# Side-chain chemistry at the interface of a minibinder and a thaumatin-like protein

The target, a thaumatin-like protein from flowering plants (Mesangiospermae): MRFTTTLPILFPLLLSLLFTSTHAATFDILNKCTYTVWAAASPGGGRRLDSGQSWTITVNPGTTNARIWGRTSCTFDANGRGKCETGDCNGLLECQGYGSPPNTLAEFALNQPNNLDYIDISLVDGFNIPMDFSGCRGIQCSVDINGQCPSELKAPGGCNNPCTVFKTNEYCCTDGPGSCGPTTYSKFFKDRCPDAYSYPQDDKTSLFTCPSGTNYKVTFCP

The starting design, a 64-residue minibinder: MELEEIMAEFRYFLKNPRYVSREEAADFLERLIELYDRTEDPKDLEILEQVIEFIIPLLRRAPR

Co-folded model of the target and the binder:
Amino acid sequence: MRFTTTLPILFPLLLSLLFTSTHAATFDILNKCTYTVWAAASPGGGRRLDSGQSWTITVNPGTTNARIWGRTSCTFDANGRGKCETGDCNGLLECQGYGSPPNTLAEFALNQPNNLDYIDISLVDGFNIPMDFSGCRGIQCSVDINGQCPSELKAPGGCNNPCTVFKTNEYCCTDGPGSCGPTTYSKFFKDRCPDAYSYPQDDKTSLFTCPSGTNYKVTFCP
Amino acid sequence: MELEEIMAEFRYFLKNPRYVSREEAADFLERLIELYDRTEDPKDLEILEQVIEFIIPLLRRAPR
């Protein structure tokens, strides 16, 4: 722990209040698609990114259940209300919660035990836009999943996960640890994006760590 | 229960907070406390305290 020149009694308290030496993480979000992507972040809100544009957000230390995704084929009025074909968050330009599947997810939890951040790409809410999620290491899902999507999983602008379509424990893993495993459908996703979650309990091949304090980049269409 | 097993279960709860019942969280906390009581390594104790702090809010949610 580093100490400042503050008073000795306040010194340990201020250091503790300031996050025990960790800062907010930055996420650089870049659209390399040829089409416009409306980036979304929970926390963080949302923003239109034309081709080649970027957006940097900061995320508070200790943030969990956090996501960044892209939305496609959106229309929004001057008040930031409208709709998107994929990843729509209740018609808001500035998301206040989840997107509607299908949407490729960058997921993260910062400043967890043992000075680790947890990161992943998840296809459990389906796929819409190819993605790279990098920090201390890179995770990528850039295969043409939409072009190869099984017919029963097809959705406008994307490819649904079987959990979204069938809603059973077999695909959603709702009955507790070890209640589910790989399926023919999850294998479709896993074969194409080996580093990404293909079903909810796919942790061994899909959940990665970085040292807390890492800054990240999310790239659409890398 | 070894620390590695605790961390695996913590990662599951971290990724699936909506699917973790109060009963599962309470059972995990009991096992955390038992491991904490017999752990000597200060680094491991700090990790266990952090995991305990993570679990406590899950015990306060309404049952689902």
């Amino acid at each position: 722990m580093r100490f400042t020149t503050t008073l000795p009694i306040l010194f340990p308290l201020l250091l503790s209040l300031l996050f025990t030496s960790t800062h907010a993480a930055t996420f650089d979000i870049l659209n390399k698609c040829t089409y416009t992507v409306w980036a979304a972040a929970s926390p963080g809100g949302g923003r239109r990114l034309d081709s080649g544009q970027s957006w940097t957000i900061t995320v508070n230390p200790g943030t969990t259940n956090a996501r960044i995704w892209g939305r496609t084929s959106c229309t929004f009025d001057a008040n930031g209300r409208g709709k998107c074909e994929t990843g729509d968050c209740n018609g808001l330009l500035e998301c206040q919660g989840y997107g509607s599947p299908p949407n490729t997810l960058a997921e993260f939890a910062l400043n967890q035990p043992n000075n680790l951040d947890y990161i992943d790409i998840s296809l459990v809410d389906g796929f819409n836009i190819p993605m790279d999620f990098s920090g201390c290491r890179g995770i990528q899902c850039s295969v043409d999943i939409n072009g190869q999507c099984p017919s029963e999983l097809k959705a406008p602008g994307g490819c649904n996960n079987p959990c979204t379509v069938f809603k059973t424990n077999e695909y959603c893993c709702t009955d507790g640890p070890g209640s589910c495993g790989p399926t023919t459908y999850s294998k479709f996703f896993k074969d194409r994006c080996p580093d990404a979650y293909s079903y909810p309990q796919d942790d061994k091949t899909s959940l990665f760590t970085c040292p807390s304090g890492t800054n990240y980049k999310v790239t659409f269409c890398p | 229960m070894e620390l590695e097993e605790i961390m695996a279960e913590f990662r599951y709860f971290l990724k699936n907070p909506r699917y973790v019942s109060r009963e599962e969280a309470a059972d995990f906390l009991e096992r955390l406390i038992e491991l904490y009581d017999r752990t000597e390594d200060p680094k491991d104790l700090e990790i266990l305290e952090q995991v305990i702090e993570f679990i406590i809010p899950l015990l306060r949610r309404a049952p689902r």

The site centres on target strands carrying Glu107, Ala109, Tyr118 and Asp120, bordered by loops. The binder lays its first helix across these strands, with Leu14 and Lys15 in the middle, while its third helix meets the target loop at Pro113 and Asn114. All structures and binding outcomes described here are computational predictions, and none comes from an experiment. Each variant is built from, and compared with, the best design so far, called the working design.

## The first helix and its flanking contacts

For L14Y+Y19F+E24T, predicted binding is far lower, and no reliable pose emerges. In the starting design, binder Leu14 fits among target Thr64, Ala109, Gln112 and Tyr118, while Tyr19 rests on target Thr174 and Glu24 only grazes Pro177. A tyrosine ring may be too bulky for the leucine's enclosed position, although the swaps are not tested separately.

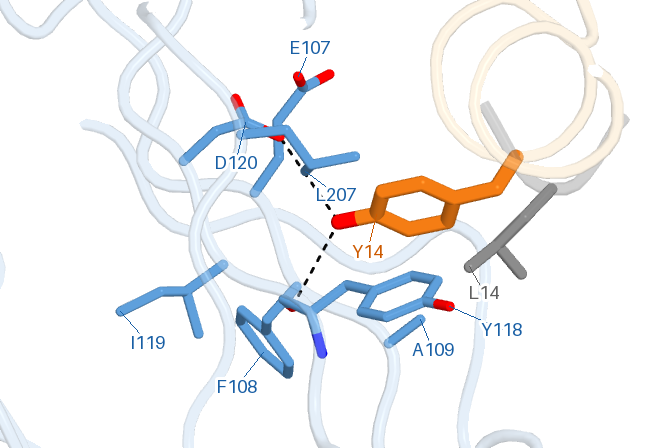
L14Y near target Glu107, Ala109, Tyr118 and Asp120, with the old side chain in gray, the new one in orange and target residues in blue. Only one of the repeated predictions is pictured each time, with dashes for its possible hydrogen bonds; the description keeps to bonds found in a majority of the models.

The sequence containing K43T+I47L+V51M is predicted to bind much more loosely, again without a trustworthy pose. All three positions lie on the binder's third helix, where Ile47 lies against target Asn114, Val51 against Pro113, and Lys43 just reaches Asn114. Leucine and methionine keep the hydrophobic character but change the shape, which may spoil the fit to this loop.

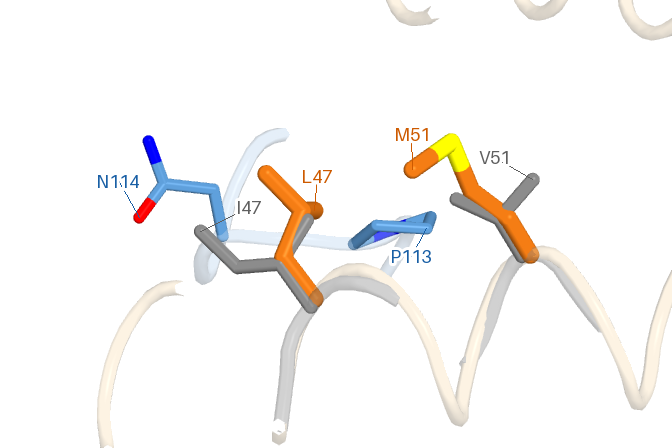
I47L and V51M beside target Pro113 and Asn114, with the variant superimposed on the earlier design's pose.

The N16K+I47V variant probably binds worse, according to the prediction, and its placement is uncertain. Binder Asn16, in the loop after the first helix, only brushes target Pro200. Its replacement puts a second positive charge beside Lys15, while valine shortens the side chain facing target Asn114. Either could contribute.

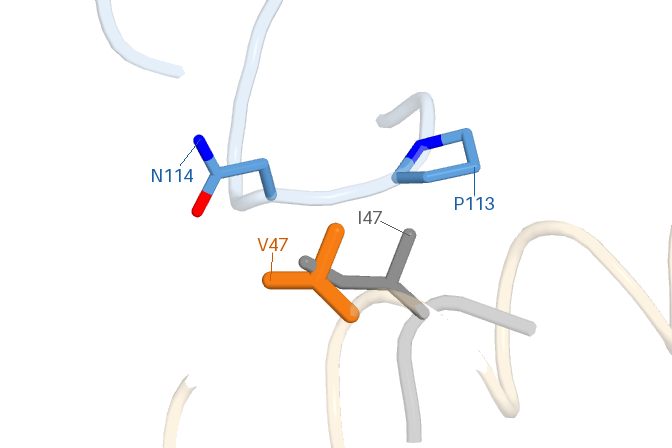
I47V beside target Pro113 and Asn114.

## The acidic centre and the adjoining pockets

With K15M+N16K, the binder may well bind far more avidly, as modelled, and this becomes the working design. Binder Lys15 had formed salt bridges with target Glu107 and Asp120. Met15 instead packs against Glu107, Phe108, Tyr118 and Leu207, while Lys16 takes over the bridge to Glu107, hydrogen-bonds to Ser122 and lies along Tyr197.

The pose shifts as well. Binder Arg18 gains a salt bridge to target Asp125 and contact with Tyr98, and Tyr19 moves from Thr174 to Val124, while binder Phe10 leaves target Tyr118 and Tyr12 leaves Pro177. Since N16K also appears in the preceding variant, the benefit plausibly depends on its context: methionine fills the partly hydrophobic space, leaving one lysine to serve Glu107.

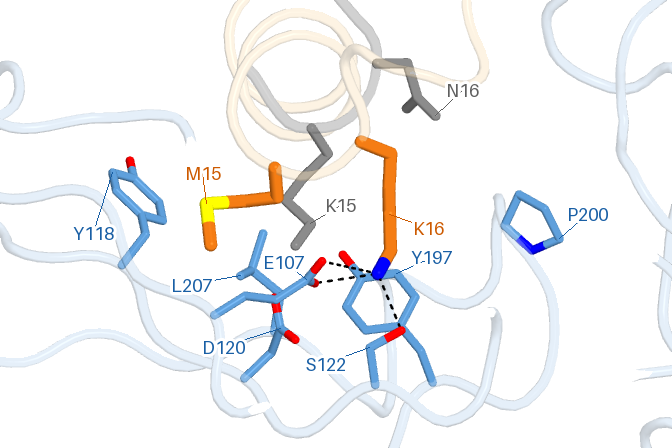
K15M and N16K among target Glu107, Tyr118, Asp120, Ser122 and Tyr197.

The computed effect of L14P+R64K on target engagement is a large reduction, with no dependable pose. Proline lacks the backbone NH needed for helical hydrogen bonding, so it probably distorts the first helix where Leu14 meets target Ala109 and Tyr118. The binder's terminal Arg64 makes only glancing contact with Thr174, making its conservative swap the less likely cause.

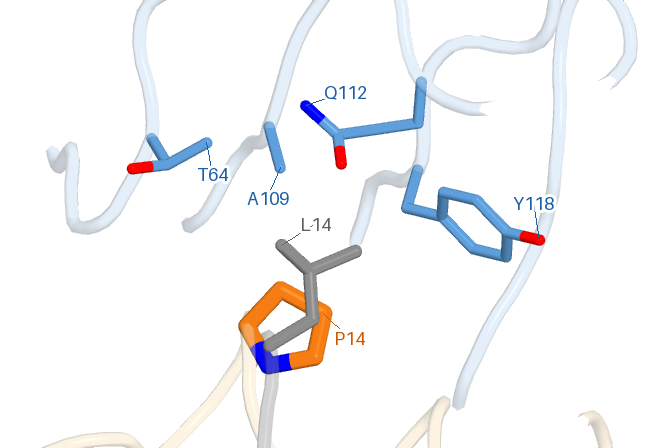
L14P near target Thr64, Ala109, Gln112 and Tyr118, with the variant overlaid on the earlier design's pose.

Computationally, the binder carrying M15E+Y19W compares very unfavorably with the working design and cannot be placed with confidence. Glutamate replaces the packing of Met15 with a negative charge near target Glu107 and Asp120, where repulsion is likely. Tryptophan may also be too large for the place where binder Tyr19 touches target Val124 and Pro200 and hydrogen-bonds to Asp125.

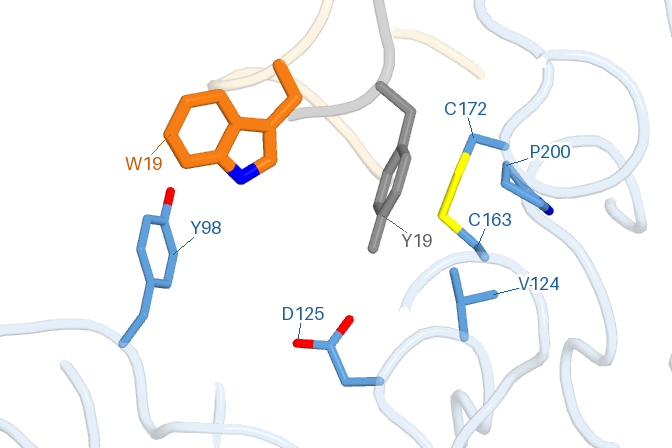
Y19W near target Val124, Asp125 and Pro200, with the variant superimposed on the earlier design's pose.

For Y12H+Y19F, predicted binding is higher, and both swaps are carried forward. In the first helix, His12 keeps the tyrosine's contact with target Gln201 and adds packing and a hydrogen bond to Asp203. Phe19 gives up the hydrogen bond to Asp125 but stays against Val124 and Pro200, and binder Phe54 loses contact with target Thr64. The gain may come from the new polar contact, from a purely nonpolar ring at 19, or from both. Evidently Y19F, also present in the first variant, is acceptable in this setting.

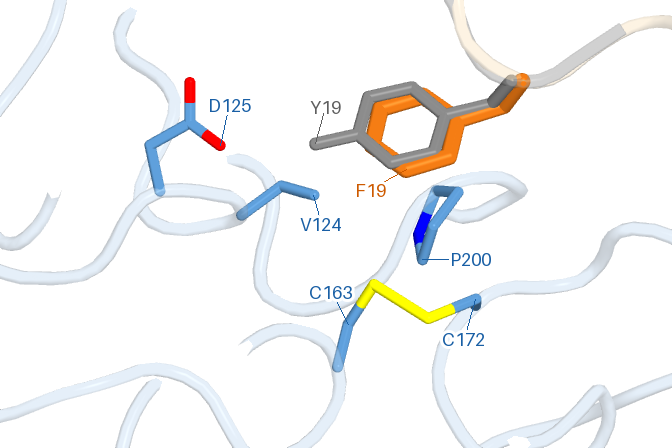
Y19F among target Val124, Asp125, Cys163, Cys172 and Pro200.

## The edges of the site

The sequence containing R11E+K43H+I47V is predicted to bind more tightly and becomes the working design. Binder Glu11 retains the arginine's packing on target Tyr118 and Leu207 and adds a hydrogen bond to Tyr118, whose hydroxyl is a natural partner for a carboxylate. His43 hydrogen-bonds to target Asn114 where lysine had no lasting contact, and Val47 settles on Pro113, which isoleucine had only skimmed in the shifted pose. All three contacts look useful, but their shares of the gain are unknown.

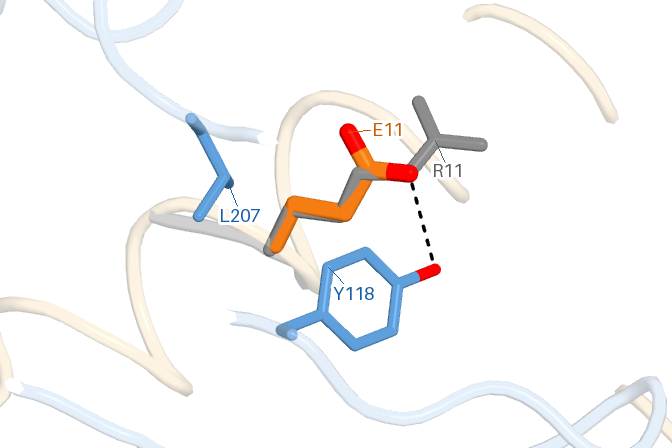
R11E beside target Tyr118 and Leu207.

The K16H+F19H+Q50R variant is predicted to bind much worse. Binder His16 hydrogen-bonds to target Tyr197 but loses the bridge to Glu107 and the bond to Ser122, as might be expected of a shorter, mostly neutral side chain. The more polar His19 no longer holds Val124 and Pro200. The pose shifts, bringing binder Pro17 to target Asn65 and drawing Glu11 off Leu207 and Arg64 off Thr174. A new hydrogen bond from Arg50, in the third helix, to the backbone of target Asn111 does not compensate.

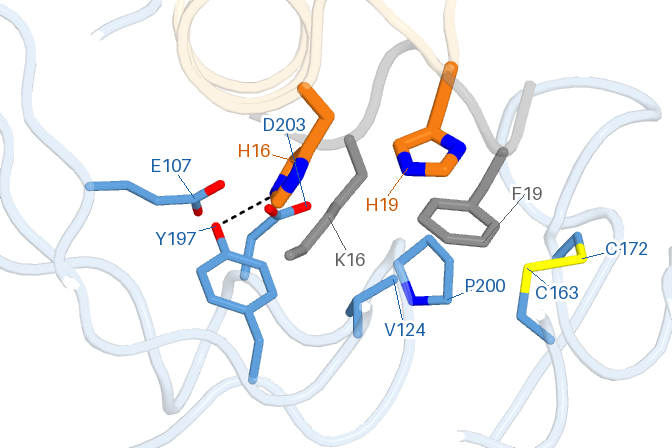
K16H and F19H near target Glu107, Val124, Tyr197 and Pro200.

With R31D+Q50R+E53N, the binder may well bind just as before in the model, so the working design stands. Binder positions 31 and 53, in the second and third helices, have no stable target contact before or after. Arg50 keeps the glutamine's packing on target Pro113 and again reaches the Asn111 backbone. Its tolerance here points to the histidines as the likelier problem in the preceding variant.

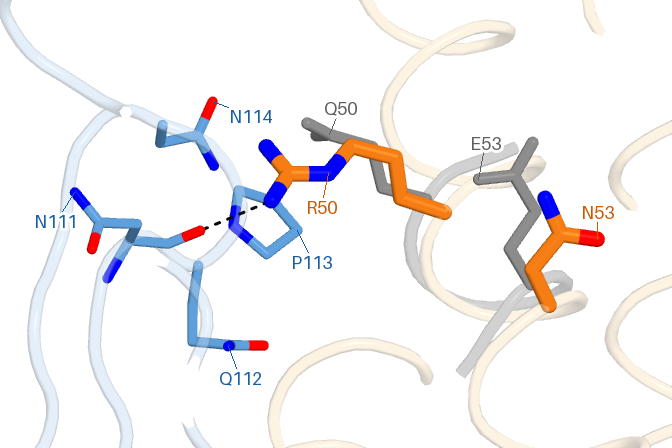
Q50R and E53N near the target loop from Asn111 to Asn114.

The computed effect of E49S+Q50R+L59V on target engagement is negligible, and the swaps are not kept. Binder positions 49 and 59 in the third helix stay clear of the target. Arg50 bonds to the Asn111 backbone and packs on Gln112 and Pro113, while binder Arg64 leaves target Thr174. An exposed hydrogen bond may gain little because it merely replaces one to water.

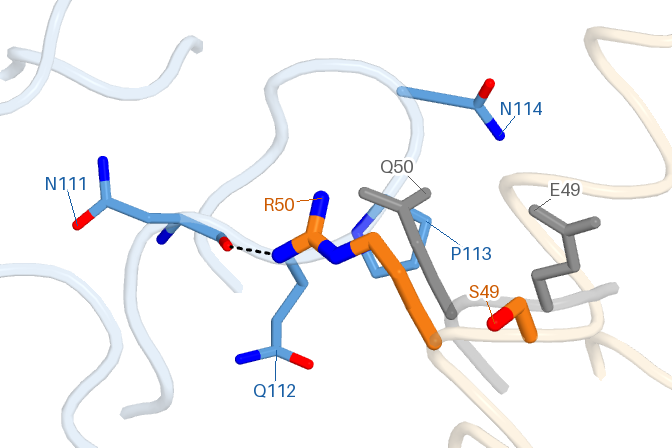
Q50R and E49S near target Asn111, Gln112, Pro113 and Asn114.

Computationally, the binder carrying E24V+Q50R performs comparably to the working design, which is retained. In the second helix, Val24 keeps the glutamate's contact with target Gly176 but loses Pro177, and Arg50 again bonds to Asn111. Binder His12, Met15 and Phe19 gain contacts with the target's Pro200 backbone, Ile119 and Cys163, respectively, while Glu11 leaves Leu207 and Arg64 leaves Thr174. These small gains and losses may cancel.

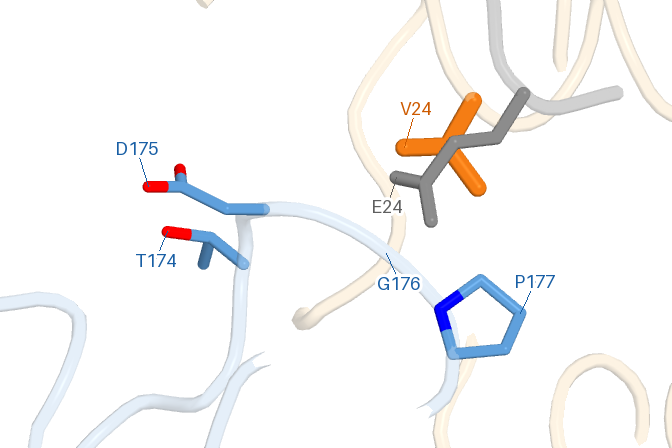
E24V beside the target loop from Thr174 to Pro177.

## The central contacts and the third helix

For H12Y+M15R+F19Y, predicted binding is far lower, with no credible pose. The tyrosines undo the swaps that gave binder His12 its bond to target Asp203 and put Phe19 against Val124, but both occurred in an earlier, well-placed design. Suspicion therefore falls on Arg15. Despite the nearby target acids, its broad charged group may fit poorly where methionine packs on Phe108 and Tyr118, and it restores a positive charge beside Lys16.

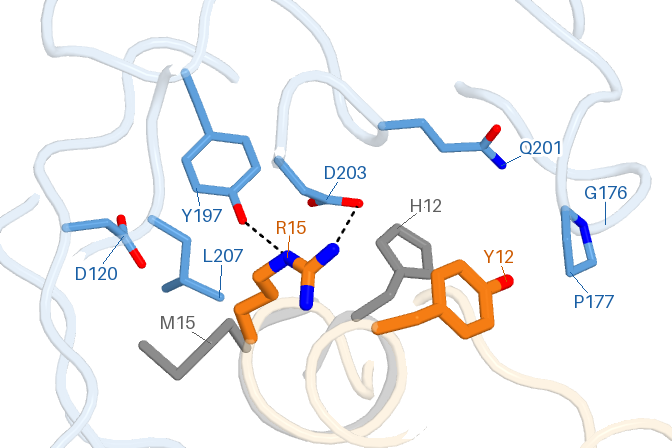
M15R and H12Y near target Asp120, Tyr197, Gln201 and Asp203.

The sequence containing K16L+H43Y+V47H is predicted to bind much more loosely. Binder Leu16 packs on target Tyr197 and Pro200 but cannot replace the lysine's bonds to Glu107 and Ser122. Tyr43 preserves the hydrogen bond to target Asn114, His47 trades Pro113 for packing and a hydrogen bond at Asn114, and Arg64 leaves Thr174. As with K16H, loss of the salt bridge is a plausible cause, although the third-helix swaps may contribute.

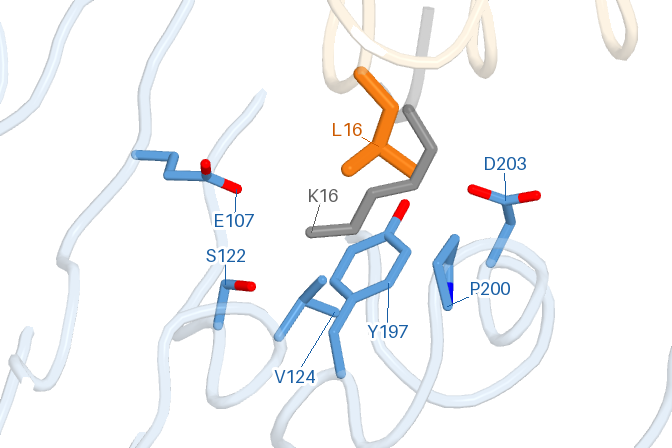
K16L among target Glu107, Ser122, Tyr197 and Pro200.

The E2N+Q50R variant probably binds about equally, by computation, and is not adopted. Binder position 2, at the start of the first helix, is away from the target with either residue. Arg50 once more bonds to the Asn111 backbone and lies on Gln112 and Pro113, reinforcing the inference that this extra contact adds little.

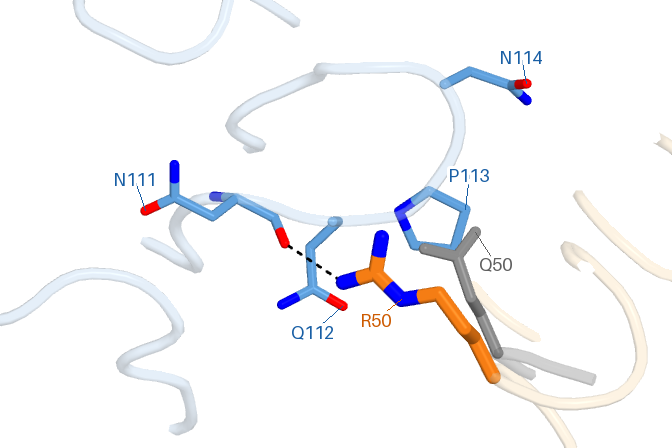
Q50R beside target Asn111, Gln112, Pro113 and Asn114.

With L14A+E24D+Q50M, the binder is expected to bind much as before, leaving the working design unchanged. Ala14 keeps only target Tyr118 among the leucine's partners, Asp24 nearly lets go of Gly176 and Pro177, and Met50 stays on Pro113. Binder Glu11 also loses its hydrogen bond to Tyr118. New packing may compensate, with binder Met7 on target Pro113, Phe10 on Tyr118 and Met15 on Ile119. Position 14 thus seems to tolerate a small, helix-favoring residue.

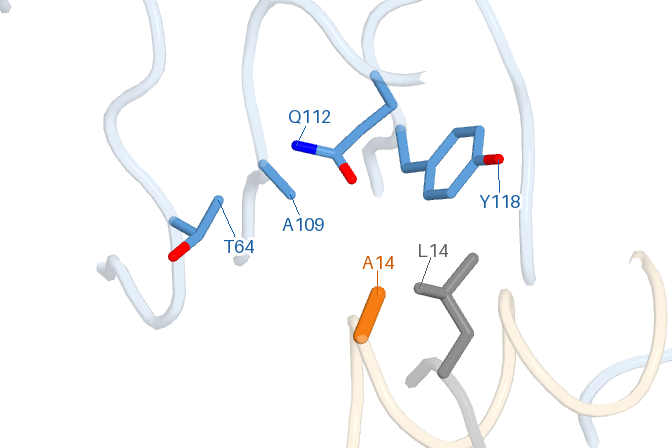
L14A among target Thr64, Ala109, Gln112 and Tyr118.

The computed effect of L14Q+M15V+R18K on target engagement is a steep reduction, and no reliable pose is found. Glutamine brings a polar amide into the space by target Ala109 and Tyr118. Valine is short and less suited to a helix, and probably cannot span methionine's contacts from Glu107 to Leu207. In the binder loop, lysine keeps the charge of Arg18, which bridges to target Asp125 near the like-charged Arg67, but changes its geometry. No single swap can be blamed.

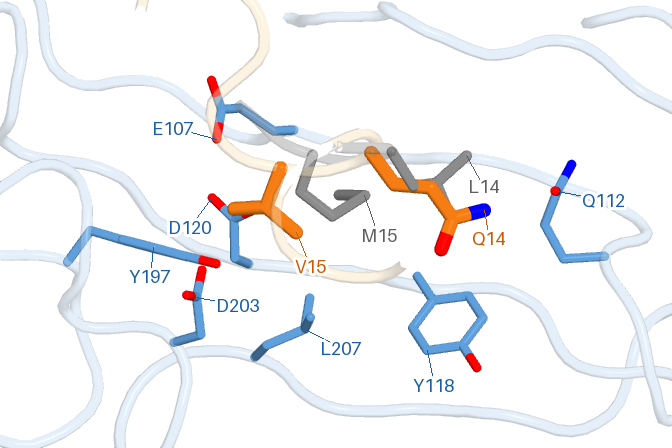
M15V and L14Q near target Glu107, Gln112, Tyr118 and Leu207, with the variant overlaid on the earlier design's pose.

## What the target asks of a binder

The best design overall carries R11E+Y12H+K15M+N16K+Y19F+K43H+I47V. It is predicted to bind far better than the start, with a confidently modelled interface.

Its sequence: MELEEIMAEFEHFLMKPRFVSREEAADFLERLIELYDRTEDPHDLEVLEQVIEFIIPLLRRAPR

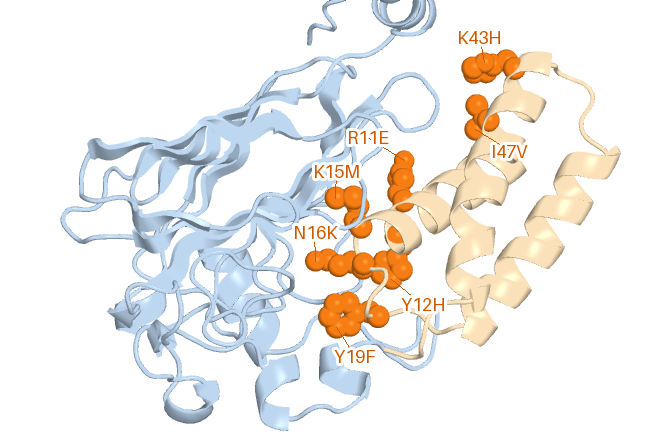
The final complex, with the target in pale blue, the binder in pale orange and side chains that differ from the start as orange spheres.

The predictions favor an interface carried by the end of the binder's first helix and the following loop. Position 15 suits a long, flexible, uncharged side chain, methionine, against target Phe108, Tyr118 and Leu207, paired with lysine at 16 to reach Glu107 and Ser122. Position 14 accepts leucine or alanine, phenylalanine at 19 covers target Val124 and Pro200, and Arg18 bridges to Asp125. Around this centre, the favored design supplies hydrogen bonds from binder Glu11 to target Tyr118, His12 to Asp203 and His43 to Asn114, with a compact Val47 on Pro113.

The predictions argue against tyrosine, proline or glutamine at 14, a charged or short branched residue at 15, removal of the lysine at 16 once Met15 is present, and tryptophan or histidine at 19. Each warning rests on variants with several swaps and remains an inference. Swaps at binder positions 24 and 50, or away from the target, bring no predicted gain, even where they add a hydrogen bond.